Designing an antibody Fv against ribosome-binding factor A

How does an antibody cover a surface where charged, polar and greasy side chains lie close together? This site on ribosome-binding factor A, from a Spirochaetales bacterium, mixes all three across a helical face and nearby loops. Burying nonpolar groups generally pays, but a polar group stripped of water needs a new partner. All structures and binding effects described here come from computational prediction, not from experiment.

Target sequence: MNEIRKLKVESLLRSRLASMILYQEIKDPRVTTFLTVNSVSVSNDLSYAKVYIGSFQKDSTLGVAVEALNHAVGFIHGFLGKNLPLRNVPRLSFLVDNSVQAAMDLNRIIDEANSH

Starting Fv: VH: QVQLTESGPGLVAPSQSLSITCTVSGFSLTDYDVHWVRQPPGKGLEWLVVINSDDGKKYNSALKSRLSISKDNSKSQVFLKMNSLQTDDTAMYYCARLRGKMYWGQGTTLTVSS VL: DIELTQSPATLSVTPGDSVSLSCRASQSITDILHWYQQKSHESPRLLIKYASTLESGIPSRFSGSGSGTDFTLSINSVETEDFGMYFCQQVLGLPLTFGGGTKLEIK

This is the structural model for those sequences.
């Protein structure tokens, strides 16, 4: 039961954050609309959430975008608090999604190894 | 006030190319994305393409080989081009801006007919 | 891509009837679904955002429900001004996708 609620909160946060980016609700030019919310991990007490960010395209500025999202976290949290059917919105921290980058790095390493 | 106005050729022969212009007012193209959406007569809406405020582009994958988009920020204009037109490209063409909700232009009709 | 399937394609009703329109998503979109009305020769007009939130200025006879994959637009006591096309839209991600529409017409 607690795990089901955690998964529902994670799914809702992921979806609303993705829509928020697409709607350009965050007024920072470093936050492009091609960013993706790949996953959300909510703590067991529902007080904290890690948000993993990627991009539709290979984007060397992804780290800068994540820093911009963390800079705007107060606005984002307030916006979600007004627009989500949650009593308490978890505190947010935005991170580059390393799983996508790790897969890309592995493919590059394999490609380089095969070029000889 | 936010306004988007589409203009295009109206009637085009098959195999020709389409060029449609979206002129915007009430906002800057350096701040907002613009989307293109079409609607064939009596049918549903189909998303075509977006151009970002910073010139990033993403196309409908089914139409990508025939579509291109560009803009002129100083003229507040977005340009949609589509090559190799066929009769099933006949539709109302809209440009739109998202911000909290979708702001639609009035649309411009394209008829592809010999 | 996220496909949206609307049903029925056409509803023929008498003013005063209450109706429900269905939209089904090919995968979960949580509540990121919007409903539009479109009258002849007009651009779409937003009715409901995030599955159930009534847009400002829209009459309260319109309501929306659903989450995940199954969504419903309800019109309580249809008025003559309500006839036209109704579309659902997802804004979870690109490509933006729309349902095929439901035509609400006078019987």

Binder residues are marked HC (heavy chain) or LC (light chain), and unmarked residues belong to the target. Numbering is sequential along each chain. At the start, the light chain covers the helix around Ser15, Arg16 and Ser19, the heavy chain meets loop residues Gln24, Lys27, Thr33 and Phe34, and both reach Leu22 and Tyr23. Each mutant is compared with the parent sequence, meaning the best design so far.

HC D33N ranks about level with the parent sequence and is not kept. In CDR-H1, the aspartate hydrogen-bonds to Thr33 and, through its backbone, to Gln24. Asparagine keeps the backbone bond but trades Thr33 for another bond to Gln24, while HC Leu98 loses touch with Leu22. The gains and losses appear to cancel.

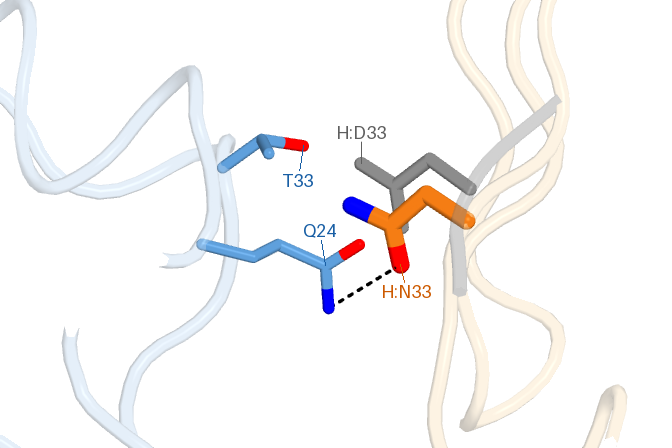
HC D33N beside Gln24 and Thr33, with the old side chain gray, the new one orange and target residues blue. These views use one predicted model apiece and draw its polar contacts as dashes; only those that persist from model to model count as bonds in the text.

HC L98T is computed to be favorable and becomes the parent sequence. This CDR-H3 leucine rests against Leu22 and Tyr23, whereas threonine retains Tyr23 and hydrogen-bonds to Gln24. Nearby, HC Gly100 moves its backbone bond from Glu25 to the backbone of Tyr23, and LC Gln89 replaces LC His34 as a hydrogen-bond partner of Tyr23. A small polar side chain seems to let the loop settle more snugly.

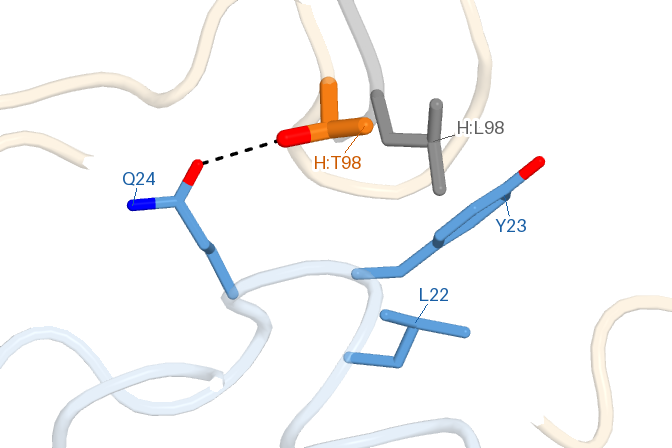
HC L98T with Leu22, Tyr23 and Gln24.

HC T98E comes out far behind in the prediction and is dropped. No reliable placement of the binder emerges, so there are no new contacts to compare. Plausibly, the space threonine occupies beside Tyr23 and Gln24 cannot take a longer, charged group.

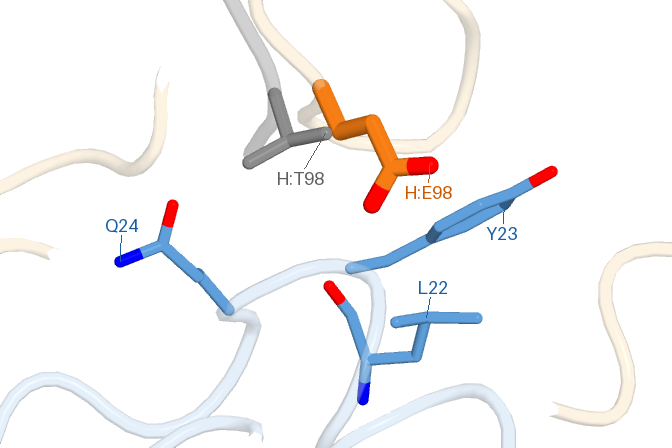
HC T98E with Leu22, Tyr23 and Gln24.

HC K101R + LC I32V ranks better, and both swaps are carried forward. Lysine and arginine alike only graze Tyr23. In CDR-L1, isoleucine touches Ser15, Arg16 and Ser19, and the shorter valine keeps the first two in this model. LC Thr30 gains contact with Leu12, and HC Asn52 with Phe34, although HC Arg99 again nears the positive Lys27. The overall fit may improve, but neither swap can be credited alone.

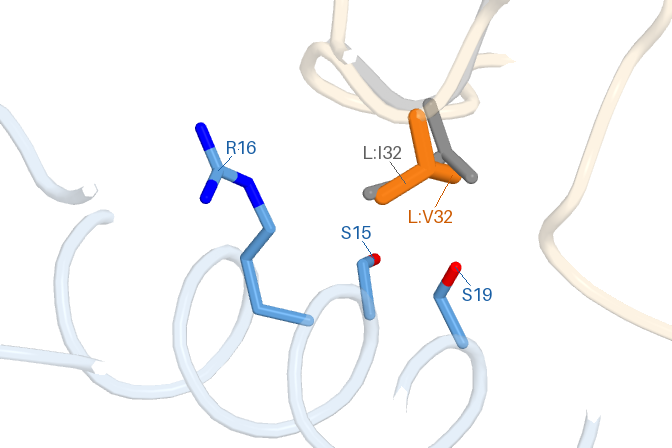
LC I32V with Ser15, Arg16 and Ser19.

HC R101I makes no clear difference to the prediction, so arginine stays. Isoleucine brushes Tyr23 just as lightly, and LC Leu94 loses contact with Phe56. A positive charge at this CDR-H3 position appears dispensable.

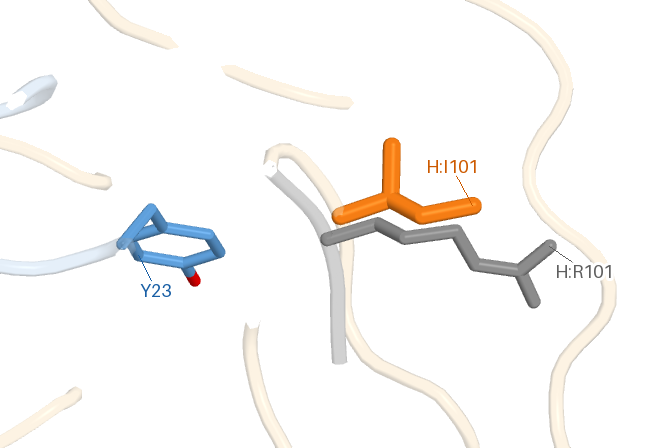
HC R101I with Tyr23.

HC R99D comes out ahead in the prediction and joins the parent sequence. Arginine places a positive charge from CDR-H3 close to Lys27, whereas aspartate forms a salt bridge with it. No other contact changes, so turning repulsion into attraction is the likely explanation.

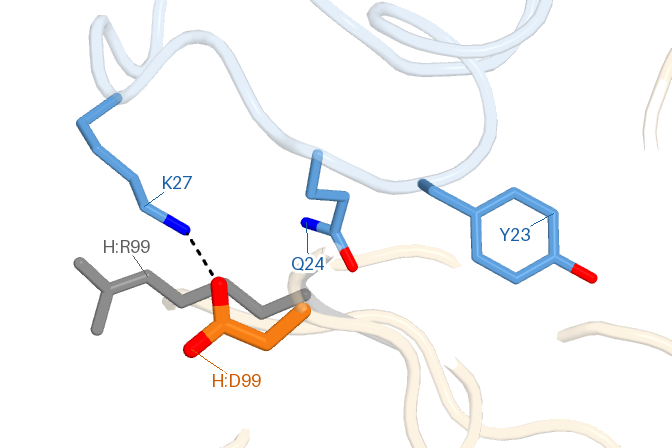
HC R99D with Tyr23, Gln24 and Lys27.

LC D31V is computed to be neutral and is set aside. CDR-L1 gives up a salt bridge to Arg16, but valine leans on Leu12, and LC Tyr50 gains a hydrogen bond to Glu25. These new contacts may repay the loss of the ion pair.

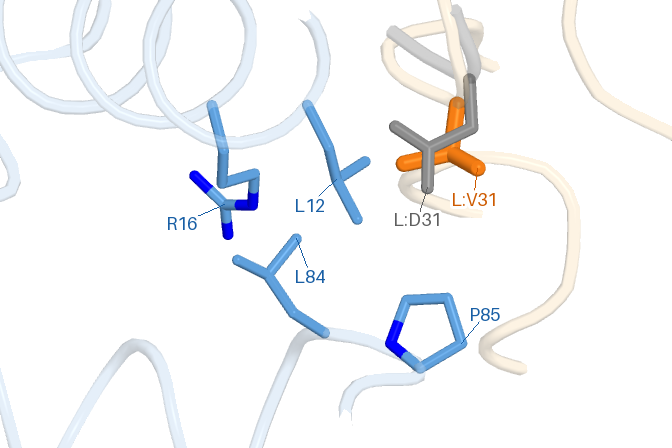
LC D31V with Leu12, Arg16, Leu84 and Pro85.

HC D31F + HC Y32F ranks about the same, leaving the parent sequence unchanged. HC Phe31 preserves the backbone bond to Gln24, which needs no particular side chain, and adds packing against Lys27 and Pro29. Either ring at HC position 32 only skims Gln24 and Lys27. More contact does not necessarily mean better predicted binding.

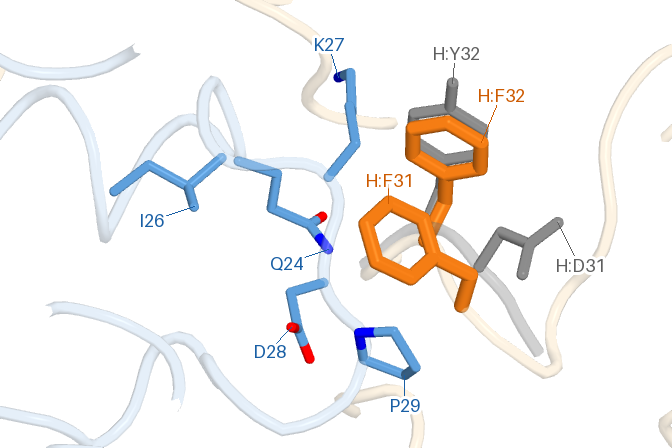
HC D31F + HC Y32F with Gln24, Lys27 and Pro29.

HC T98Y + LC K49R is computed to be strongly unfavorable and is discarded. Tyrosine still lies against Tyr23 but lacks threonine's bond to Gln24. Tyr23 also loses HC Met102 and LC Gln89, pairing with LC His34 instead. The LC framework residue hardly reaches Glu25 as either lysine or arginine. Crowding by the large ring is a reasonable suspicion, though the two swaps are not separated.

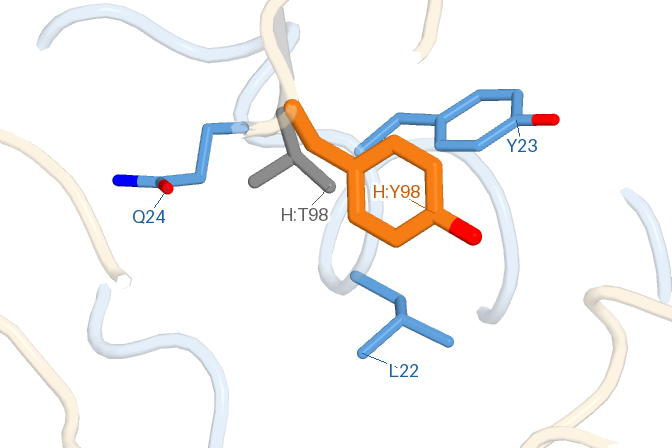
HC T98Y with Leu22, Tyr23 and Gln24.

HC D99S ranks worse, and aspartate is retained. Serine still reaches Lys27, but with a neutral hydrogen bond in place of the salt bridge. Since aspartate also outranks arginine, the negative charge itself probably matters.

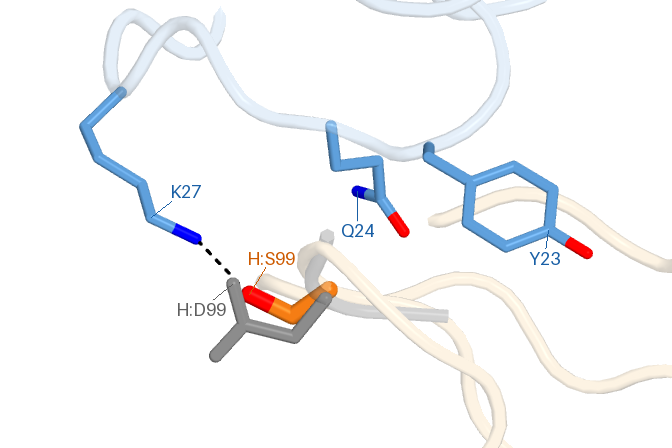
HC D99S with Tyr23, Gln24 and Lys27.

HC D99E + HC R101W falls far behind in the prediction and is not adopted. Glutamate keeps the salt bridge and also packs against Lys27, while tryptophan, like arginine, scarcely meets Tyr23. The contacts do not explain the drop, which could come from the longer acid, the bulky ring or both.

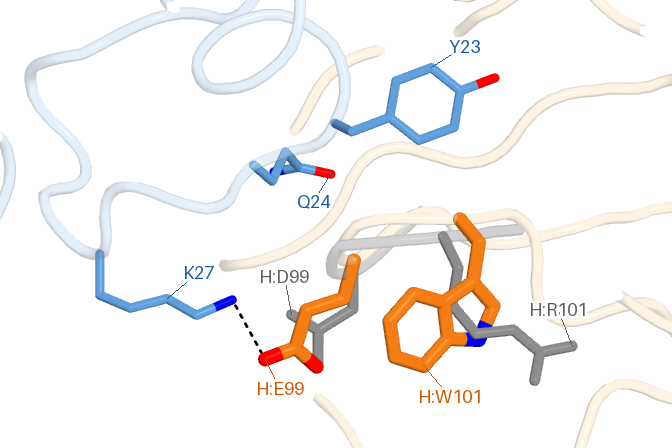
HC D99E + HC R101W with Tyr23, Gln24 and Lys27.

HC Y32L + LC V91D ranks far worse, so neither swap is kept. HC position 32 remains at the fringe. In CDR-L3, valine lies against Tyr23 and bonds to Ser19 through its backbone. Aspartate hydrogen-bonds to both, but other binder residues lose packing on Tyr23, Phe56 and Arg16. Burying a charge may cost more than those bonds return, although the HC swap could contribute.

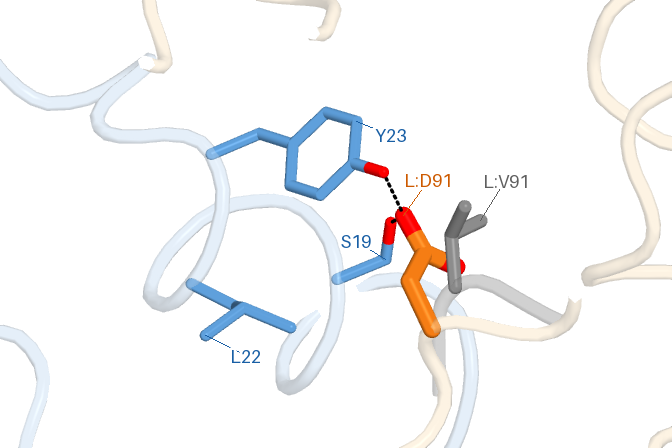
LC V91D with Ser19, Leu22 and Tyr23.

HC Y32Q + HC K58S comes out even in the prediction, and the parent sequence stands. Glutamine only grazes Gln24. In CDR-H2, lysine spans Phe34 and Phe56, while the short serine reaches just Phe34. An added hydrogen bond from HC Asp33 to Gln24 may offset that loss.

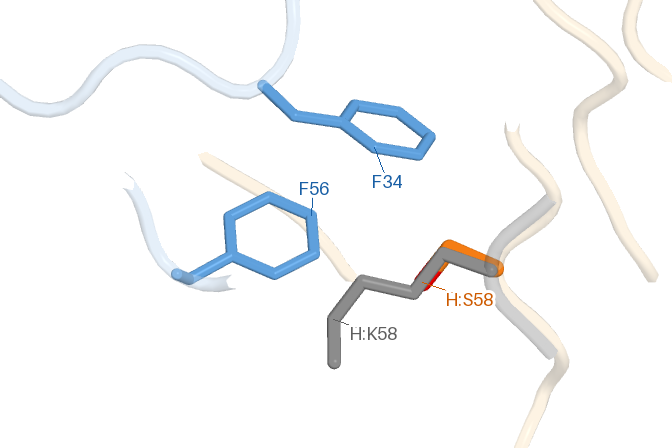
HC K58S with Phe34 and Phe56.

For HC T98S + LC V32P, the computed effect is strongly unfavorable, and the mutant is dropped. Serine preserves threonine's contacts with Tyr23 and Gln24. Proline loses valine's contact with Arg16, and LC Thr30 stops packing against Ser11 and Ser15, though it gains a hydrogen bond to Ser11. Proline's constrained backbone may reshape CDR-L1, but a cost from serine cannot be excluded.

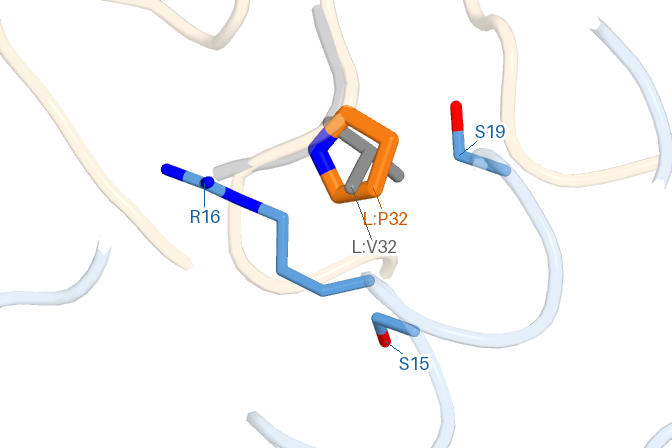
LC V32P with Ser15, Arg16 and Ser19.

HC D33P + LC G93D ranks worse and is left behind. Proline still touches Gln24 and Thr33 but, lacking both a backbone NH and a polar side chain, bonds to neither. HC Asp31 also loses its backbone bond to Gln24, while HC Asn52 picks up a bond to Thr33. The new CDR-L3 aspartate makes only glancing contact with Leu22 and Phe56. The broken CDR-H1 bonds are a plausible cause, though neither swap is tested alone.

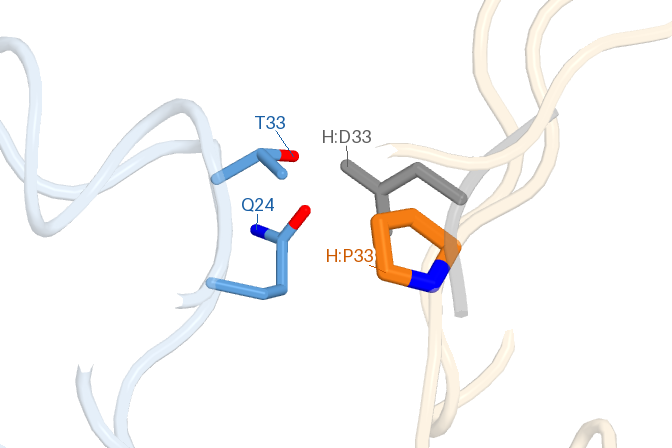
HC D33P with Gln24 and Thr33.

LC T30V + LC D31M leaves the ranking essentially unchanged and is not carried forward. Valine covers Ser11, Leu12 and Ser15 as threonine does, without the hydrogen bond to Ser15. Methionine lies along Arg16 in place of the salt bridge, and LC Tyr50 gains a hydrogen bond to that arginine. This edge seems to accept either polar or nonpolar partners.

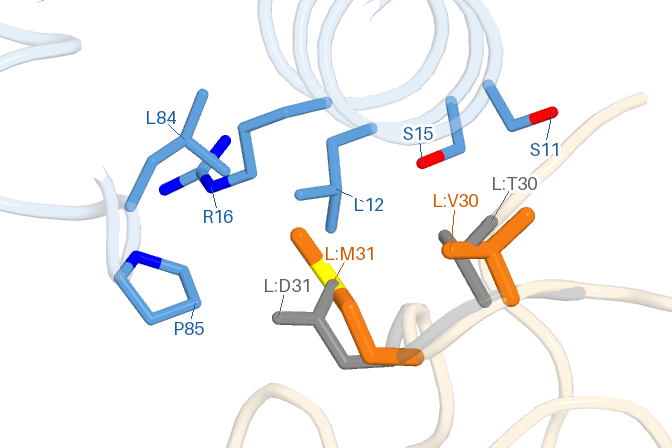
LC T30V + LC D31M with Ser11, Leu12, Ser15 and Arg16.

The best design overall is HC L98T + HC R99D + HC K101R + LC I32V. It ranks far better than the start, and its interface is predicted with confidence.

Final Fv: VH: QVQLTESGPGLVAPSQSLSITCTVSGFSLTDYDVHWVRQPPGKGLEWLVVINSDDGKKYNSALKSRLSISKDNSKSQVFLKMNSLQTDDTAMYYCARTDGRMYWGQGTTLTVSS VL: DIELTQSPATLSVTPGDSVSLSCRASQSITDVLHWYQQKSHESPRLLIKYASTLESGIPSRFSGSGSGTDFTLSINSVETEDFGMYFCQQVLGLPLTFGGGTKLEIK

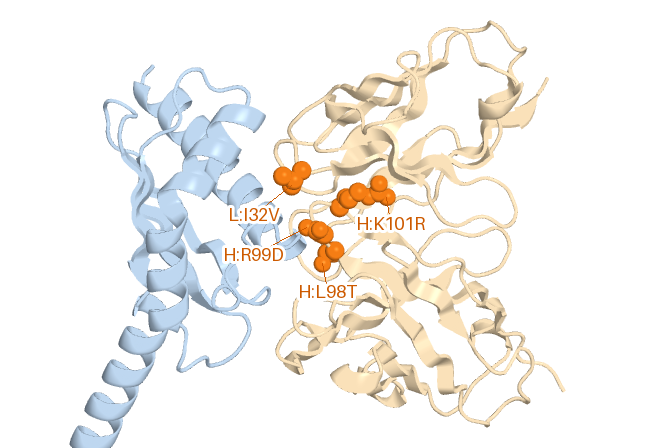
The final complex, with the target pale blue, the binder pale orange and side chains that differ from the start as orange spheres.

Against this target, the predictions favor an interface centered on Tyr23, Gln24 and Lys27. They prefer a small, neutral, hydrogen-bonding threonine at HC 98 and an aspartate at HC 99 facing Lys27. HC Gly100, HC Met102, LC Gln89 and the nonpolar LC Val91 surround Tyr23, while the backbone at HC 31 and 33 holds Gln24. On the flanks, the favored design sets a compact valine at LC 32 against the helix and CDR-H2 against Phe34. There is more latitude at LC 30 and 31 and at HC 31 and 58.

The predictions argue against a positive charge facing Lys27 and a long acid at HC 98. Less certainly, because the evidence comes from paired swaps, they also disfavor large rings at HC 98 or 101, glutamate at HC 99, an acid at LC 91, and proline at HC 33 or LC 32.